# A nanobody against an Acidithiobacillus DUF302 protein

A tryptophan on a beta strand marks this site on a DUF302 domain-containing protein from Acidithiobacillus. Other aromatic residues surround it, with a proline-containing loop and a helix nearby. The binder is a 118-residue nanobody. Both the structures and the effect of each mutation on binding are computational predictions, not measurements.

Target sequence: MDNSLLAGLFHWYSPYDVAQTARQLEDALKVQGFTIFTHFDHSRAAQEVGYQMLPTEVLVFGNPKGGTPLMLAAPTLAIDLPSKILIRQDKNLTVEVFFNRRALK

Starting nanobody: QVQLVETGGGLVQPGGSLKLSCAASGSLSNLLDAGWYRQAPGKQRELVATMGGDGATKSEDSVKGRFTISRDNAKNTVYLQMNSLKPEDTAVYYCNAVLLGGDIEQYWGQGTQVTVSS

Numbering runs sequentially along each chain and follows no antibody scheme. Initially, the binder's CDR1 and CDR3 flank the target's Trp12 and reach the helix, CDR2 covers the target's Pro15 and Tyr16, and framework Tyr37 and Leu47 lie against the target's Tyr13.

All mutations are in the nanobody, and the contact partners given for them belong to the target. Each variant is built on and compared with the reference, the best design so far.

## 1. Q106V

The binder's Gln106, in CDR3, rests on Phe10 and hydrogen-bonds to the backbone of His11. Replacing it with valine is disfavored by the calculation. No reliable pose emerges, but valine's side chain cannot hydrogen-bond, so the loss of that link to the target strand is a plausible cause.

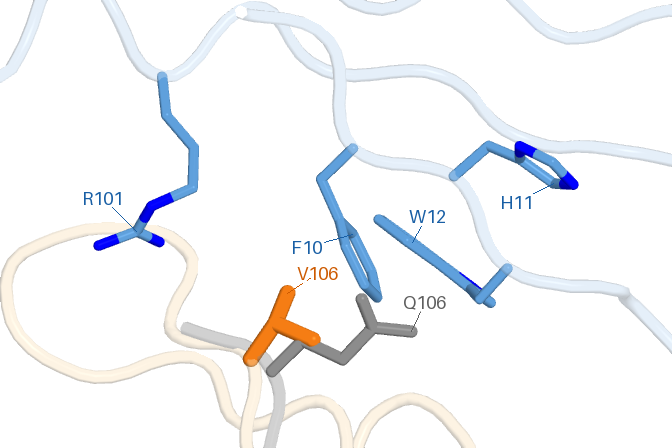
Q106V (old side chain gray, new orange) near the target's Phe10, His11 and Trp12 (blue). Dashes in these pictures mark polar contacts in a single prediction; a bond that most other predictions lack is treated as absent in the text.

## 2. D54Q/V98S/L100Y

In CDR2, Asp54 hydrogen-bonds to Tyr16 and Gln24. In CDR3, Val98 touches Trp12, and Leu100 meets Ala28, Leu29 and Gln32 on the helix. The variant scores far below the reference and has no dependable pose. Serine offers tryptophan less nonpolar surface, and tyrosine may crowd the helix, though neither effect can be separated from the change at 54.

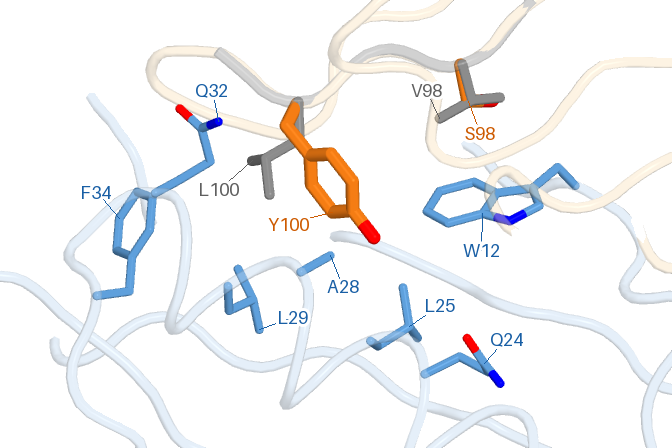
L100Y and V98S overlaid on the earlier pose, near the target's Trp12, Ala28, Leu29 and Gln32.

## 3. K58W/V98K/Q106K

Lys58 of CDR2 leans on Pro15, while Val98 and Gln106 contact the strand running from Phe10 to Trp12. Together, these mutations are predicted to destabilize the complex severely. The binder's placement is uncertain. Two new positive charges beside an aromatic surface could be costly, as could the bulk at 58.

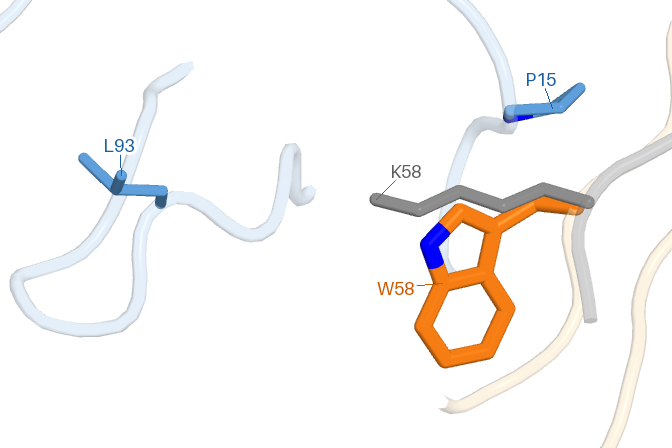
K58W overlaid on the earlier pose, with the target's Pro15 and Leu93.

## 4. D54Q/I104Y/E105V

Alongside the change at Asp54, the partner of Tyr16 and Gln24, come two in CDR3. Ile104 sits among Trp12, Ile85 and Phe99, and Glu105 grazes Phe10 and Arg101. The calculation strongly disfavors the combination and gives no trustworthy pose. Tyrosine may be too large for the isoleucine's hydrophobic pocket, but the other mutations could contribute.

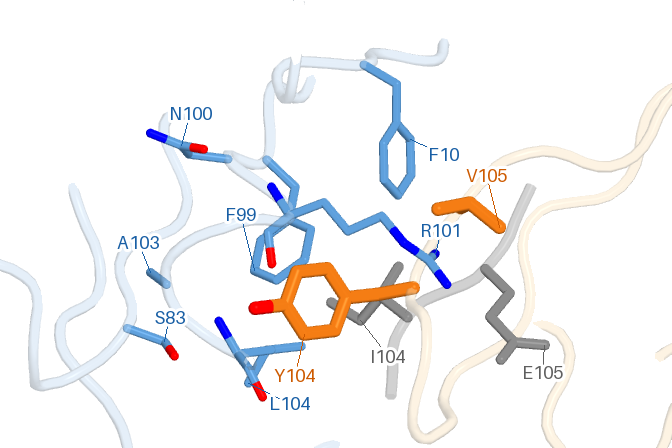
I104Y and E105V overlaid on the earlier pose, near the target's Phe10, Phe99 and Arg101.

## 5. I104P

Here Ile104 alone changes, exchanging its side chain against Trp12, Ile85 and Phe99 for a proline ring. The variant scores far below the reference, with no well-defined pose. Proline has less reach, restricts the backbone and lacks an amide hydrogen, so it probably disturbs both the packing and the shape of CDR3.

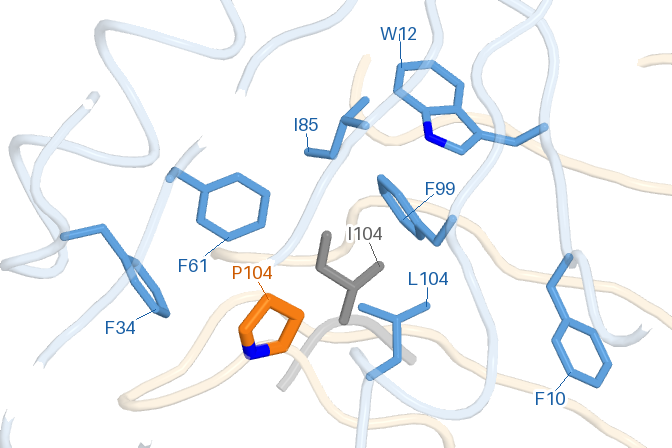
I104P beside the target's Trp12, Phe61, Ile85 and Phe99.

## 6. G52A

Gly52 in CDR2 only skims Pro15 and Tyr16. Adding a methyl group is predicted to stabilize the complex, and G52A is carried forward. Ala52 now rests against both rings, apparently filling a small gap. Elsewhere, the binder's Thr50 gains contact with Tyr13, and its Leu100 with Phe34.

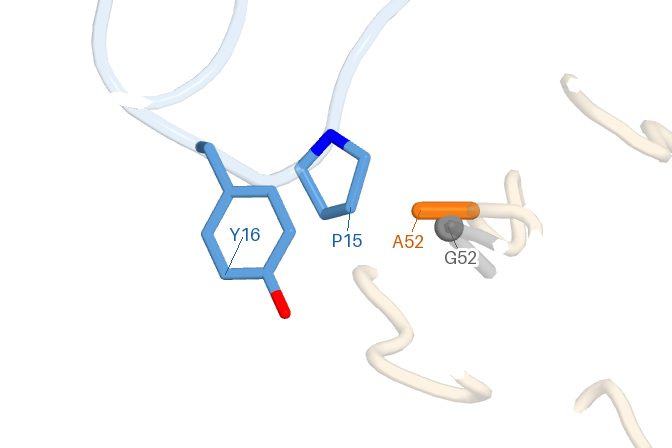
G52A next to the target's Pro15 and Tyr16.

## 7. S29A/A56G/G102A

Ser29 in CDR1 has no persistent partner, Ala56 in CDR2 lies on Tyr16, and Gly102 in CDR3 brushes Phe34. This variant scores above the reference, so all three mutations are kept.

Gly56 makes a backbone hydrogen bond to Tyr16, perhaps because glycine lets the loop turn more freely. Ala29 and Ala102 add no appreciable contact, and the binder's Thr50 loses its packing on Tyr13. The new bond is a possible explanation, but no variant isolates it.

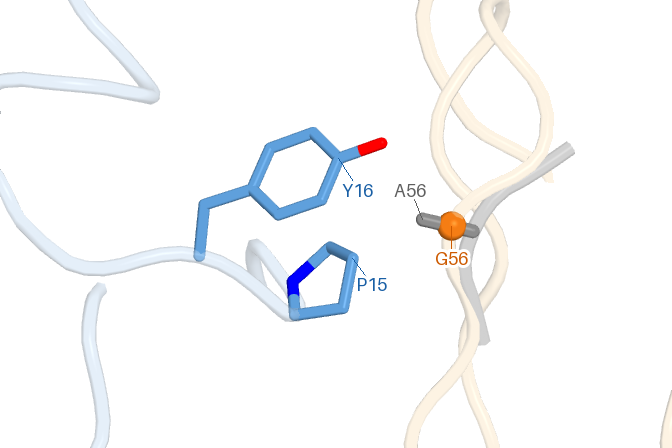
A56G beside the target's Pro15 and Tyr16.

## 8. I104L

Leucine has the same atoms as Ile104, which contacts Trp12, Ile85 and Phe99, but branches farther from the backbone. The swap is disfavored by the calculation. Leu104 keeps Trp12 and Phe99 and trades Ile85 for Phe10, while the binder's Thr50 regains Tyr13. The pocket seems to select for shape as well as hydrophobicity.

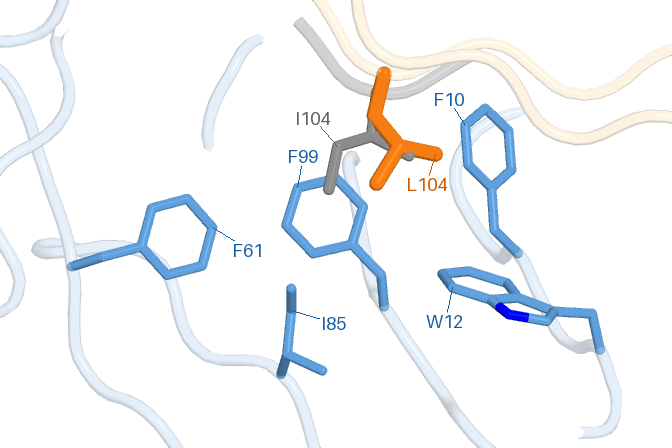
I104L among the target's Phe10, Trp12, Ile85 and Phe99.

## 9. D33G/V98P/L100I

Asp33 of CDR1 and Val98 both touch Trp12, and Leu100 spans Ala28, Leu29, Gln32 and Phe34. A large destabilization is predicted, and the pose cannot be assigned with confidence. Glycine removes a side chain from the tryptophan, while proline and beta-branched isoleucine may distort CDR3. Their separate effects are unknown.

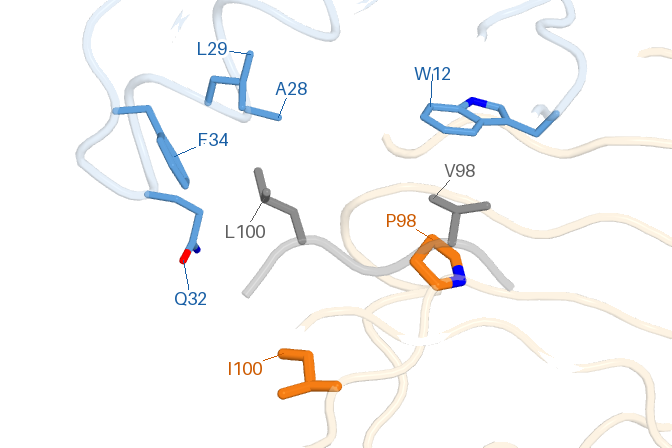
L100I and V98P overlaid on the earlier pose, near the target's Trp12, Leu29, Gln32 and Phe34.

## 10. L32R/G56L/I104V

Leu32 in CDR1 contacts Leu25, Gly56 bonds through its backbone to Tyr16, and Ile104 occupies the pocket lined by Trp12, Ile85 and Phe99. The variant scores far below the reference.

Arg32 lies on Ala28 instead of Leu25, and Leu56 touches Pro15 and Tyr16 without the hydrogen bond. Val104, like leucine before it, trades Ile85 for Phe10. The binder's Asn30 and Leu100 both lose Gln32. New hydrogen bonds, from the Val104 backbone to Arg101 and from the binder's Asp33 to Trp12, apparently cannot offset these losses.

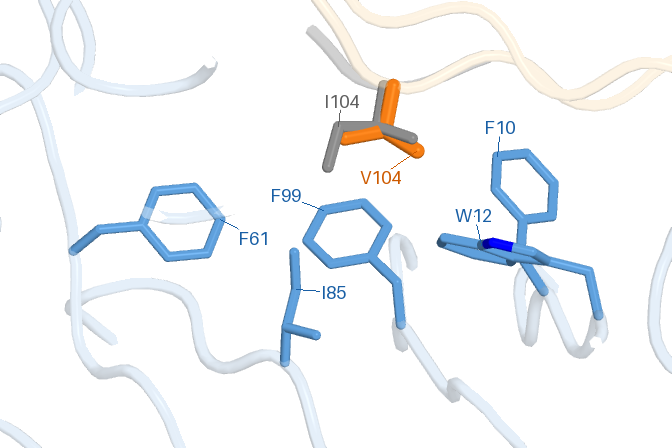
I104V with the target's Phe10, Trp12, Ile85 and Phe99.

## 11. E105G

In the current reference, the binder's Glu105 lies against Arg101 and forms a salt bridge with it. Glycine here is strongly disfavored, and no convincing pose is found. Removing the side chain leaves nothing to engage the arginine, and the added flexibility may loosen neighboring Ile104 and Gln106 in the binder.

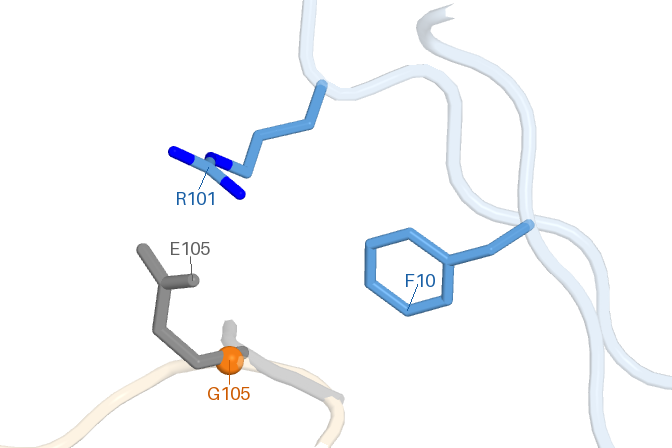
E105G overlaid on the earlier pose, with the target's Phe10 and Arg101.

## 12. D33N/T50D/D54N

Asp33 touches Trp12, Thr50 in CDR2 contacts Pro15 and hydrogen-bonds to the Tyr13 backbone, and Asp54 bonds to Tyr16. The variant scores about level with the reference, which is retained.

The pose shifts. Asn33 hydrogen-bonds to Trp12, Asp50 keeps only Pro15, and Asn54 moves to Gln24 and Asp27. The binder's Tyr37 takes up a bond to the Tyr13 backbone, its Ala52 leaves Pro15, and CDR1 rearranges along the helix. Gains and losses appear to cancel.

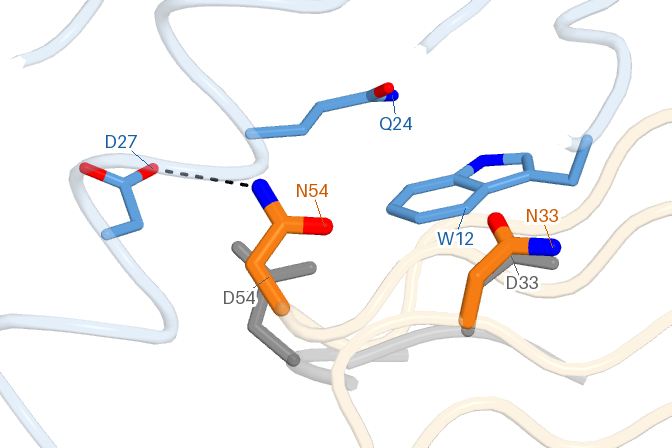
D54N and D33N near the target's Trp12, Gln24 and Asp27, with the old binder overlaid on the new pose.

## 13. T50R/G53Y/V98Q

Thr50 engages Tyr13 and Pro15, Gly53 in CDR2 lightly touches Gln24, and Val98 lies on Trp12. These replacements are predicted to destabilize the complex greatly. Without a credible pose the cause is uncertain, but arginine and tyrosine could crowd CDR2, and glutamine puts a polar group where valine met the tryptophan.

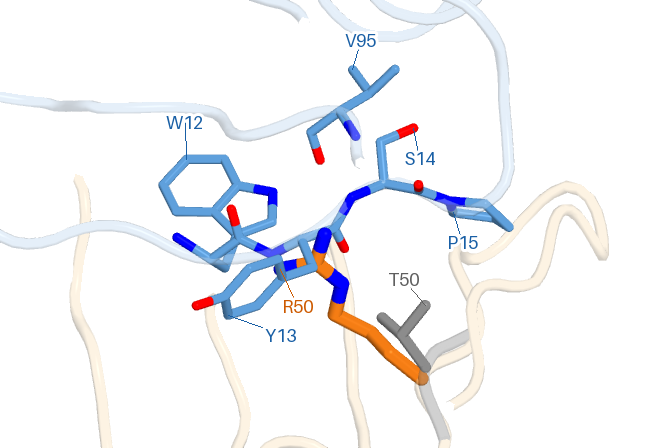
T50R overlaid on the earlier pose, near the target's Trp12, Tyr13, Ser14 and Pro15.

## 14. D33N/E105H

Two acidic residues change: Asp33, against Trp12, and Glu105, salt-bridged to Arg101. The calculation favors the pair, and this variant becomes the reference.

Asn33 stays on Trp12 and adds a hydrogen bond to the Tyr13 backbone, His105 hydrogen-bonds to Arg101, and the binder's Thr50 recovers its packing on Tyr13. A neutral amide may suit the aromatic surroundings better than a carboxylate, and position 105 seems not to need a negative charge. Neither mutation is tested alone, so the gain belongs to the pair.

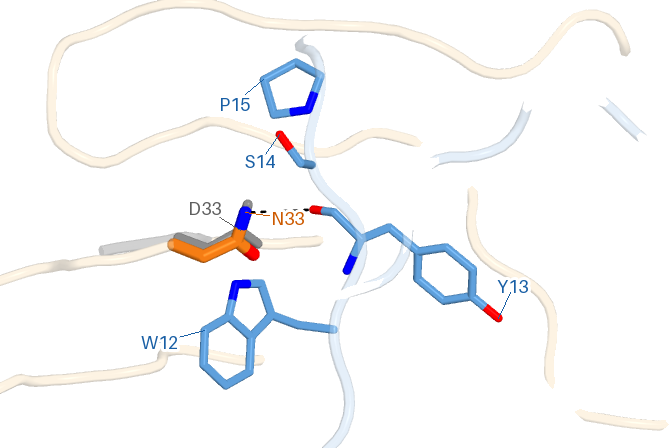
D33N beside the target's Trp12 and Tyr13.

## 15. A52L/G53D

Ala52 fits against Pro15 and Tyr16, and Gly53 just reaches Gln24. With both enlarged, the design scores far below the reference.

Leu52 still touches both rings, but Asp53 finds no lasting partner. The binder's Thr50 loses Pro15, and its Leu32 loses a backbone hydrogen bond to Gln24 present in the reference, although Asp54 gains a bond to that glutamine. The gap that accepts a methyl may be too small for leucine, or the loop may need glycine at 53.

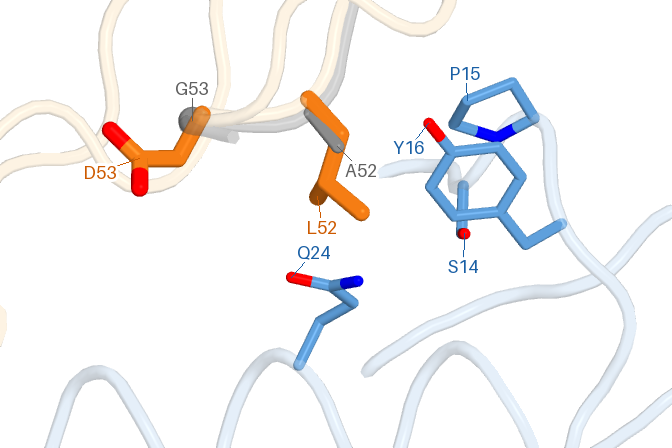
A52L and G53D near the target's Pro15, Tyr16 and Gln24.

## 16. L32R/G55R

Leu32 contacts Leu25 and bonds through its backbone to Gln24, while Gly55 in CDR2 grazes Tyr16. The two arginines are heavily disfavored, leaving the pose unresolved. As in variant 10, a charged side chain replaces a leucine-to-leucine contact, which is plausibly costly, but losing the glycine could also strain CDR2.

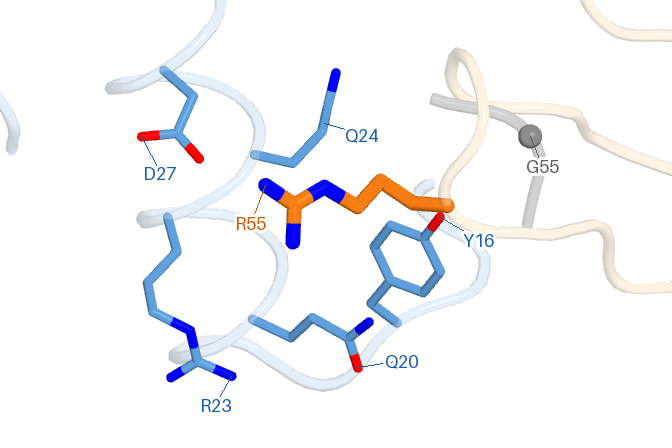
G55R overlaid on the earlier pose, near the target's Tyr16, Arg23, Gln24 and Asp27.

## 17. T50Y/T57P/D103G

Thr50 packs against Tyr13 and Pro15 and bonds to the Tyr13 backbone, and Thr57 in CDR2 skims Pro15. Asp103 in CDR3, initially paired with Arg101, now forms a salt bridge with the target's Lys105. The variant is predicted to destabilize the complex.

Tyr50 spreads over Tyr13, Ser14 and Pro15 without the hydrogen bond, Pro57 makes no steady contact, and Gly103 gives up the salt bridge. The binder's Leu32 and Gly56 lose their backbone bonds, and its Leu100 leaves Phe34. These losses probably outweigh new hydrogen bonds from Asp54 to Gln24 and from Lys58 to the Pro15 backbone.

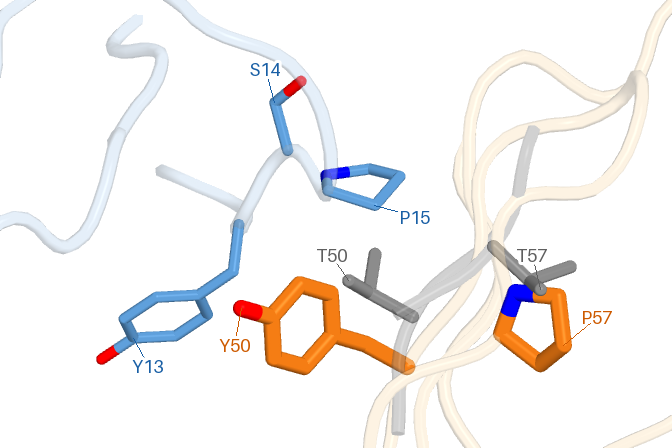
T50Y and T57P along the target's Tyr13, Ser14 and Pro15.

## 18. V98I

Val98, against Trp12, is lengthened by one carbon. The calculation is essentially indifferent, and valine stays. Ile98 reaches Phe10 as well as Trp12, but the binder's His105 loses its hydrogen bond to Arg101. There seems to be room for a slightly larger aliphatic residue, with no net benefit.

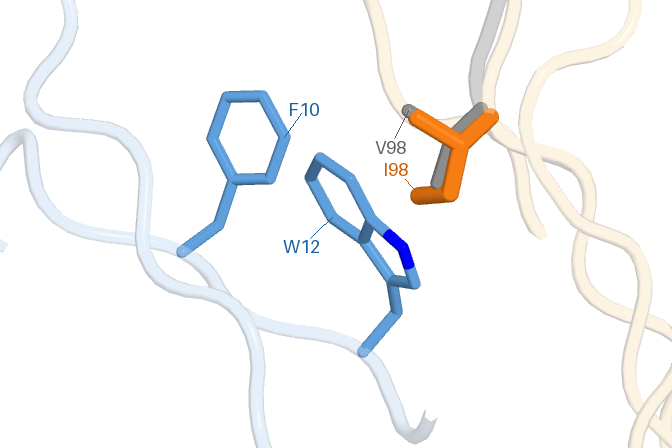
V98I beside the target's Phe10 and Trp12.

## 19. T50S/V98I

The same change at Val98, next to Trp12, is paired with trimming Thr50, the partner of Tyr13 and Pro15. Predicted stability is about unchanged, and the reference stands. Ile98 again touches Phe10 and Trp12, while Ser50 only brushes Tyr13, Ser14 and Pro15. Together with variant 12, this suggests that the threonine's hydrogen bond is dispensable.

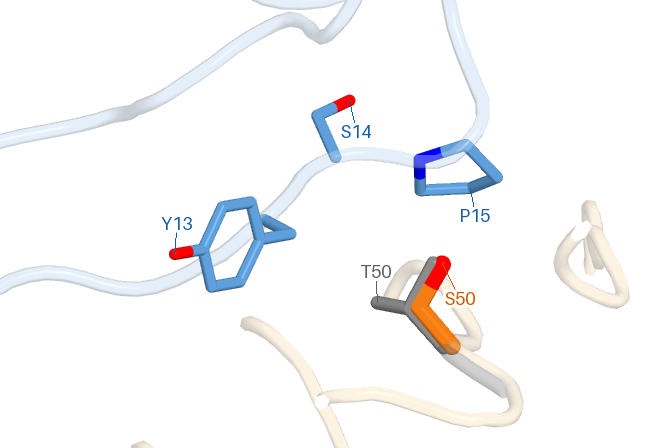
T50S next to the target's Tyr13, Ser14 and Pro15.

## What the target asks of a binder

The best design is variant 14, carrying S29A/D33N/G52A/A56G/G102A/E105H. It scores far above the starting nanobody, and its interface is predicted with confidence.

Final nanobody: QVQLVETGGGLVQPGGSLKLSCAASGSLANLLNAGWYRQAPGKQRELVATMAGDGGTKSEDSVKGRFTISRDNAKNTVYLQMNSLKPEDTAVYYCNAVLLGADIHQYWGQGTQVTVSS

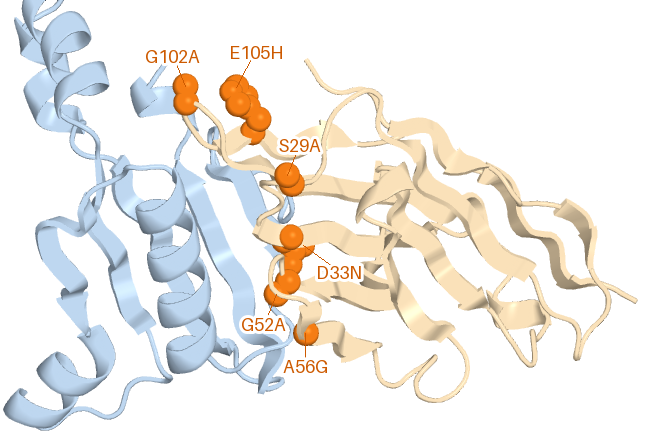
The final complex, with the target pale blue, the binder pale orange and side chains that differ from the start as orange spheres.

In CDR3, the predictions favor isoleucine at 104, fitted against the target's Trp12, Ile85 and Phe99, and valine or isoleucine at 98. They prefer glutamine to valine at 106, where it reaches the target's His11 backbone, and favor a polar partner for the target's Arg101 at 105. Histidine serves there in combination with the binder's Asn33, which lies on the target's Trp12.

In CDR2, they favor small residues against the target's Pro15 and Tyr16: alanine at 52 and, less certainly, glycines at 53, 55 and 56. Position 50 tolerates threonine or serine. The binder's Leu32 and Leu100 supply nonpolar contact with the helix, its Asp103 pairs with the target's Lys105, and its Tyr37 and Leu47 cover the target's Tyr13, though none of these is tested individually.

The clearest things to avoid are proline or leucine at 104, glycine at 105 and valine at 106, each disfavored on its own. Arginine at 32, bulky additions to CDR2, and polar residues or proline at 98 are also suspect, but the predictions count against them only in combination with other mutations.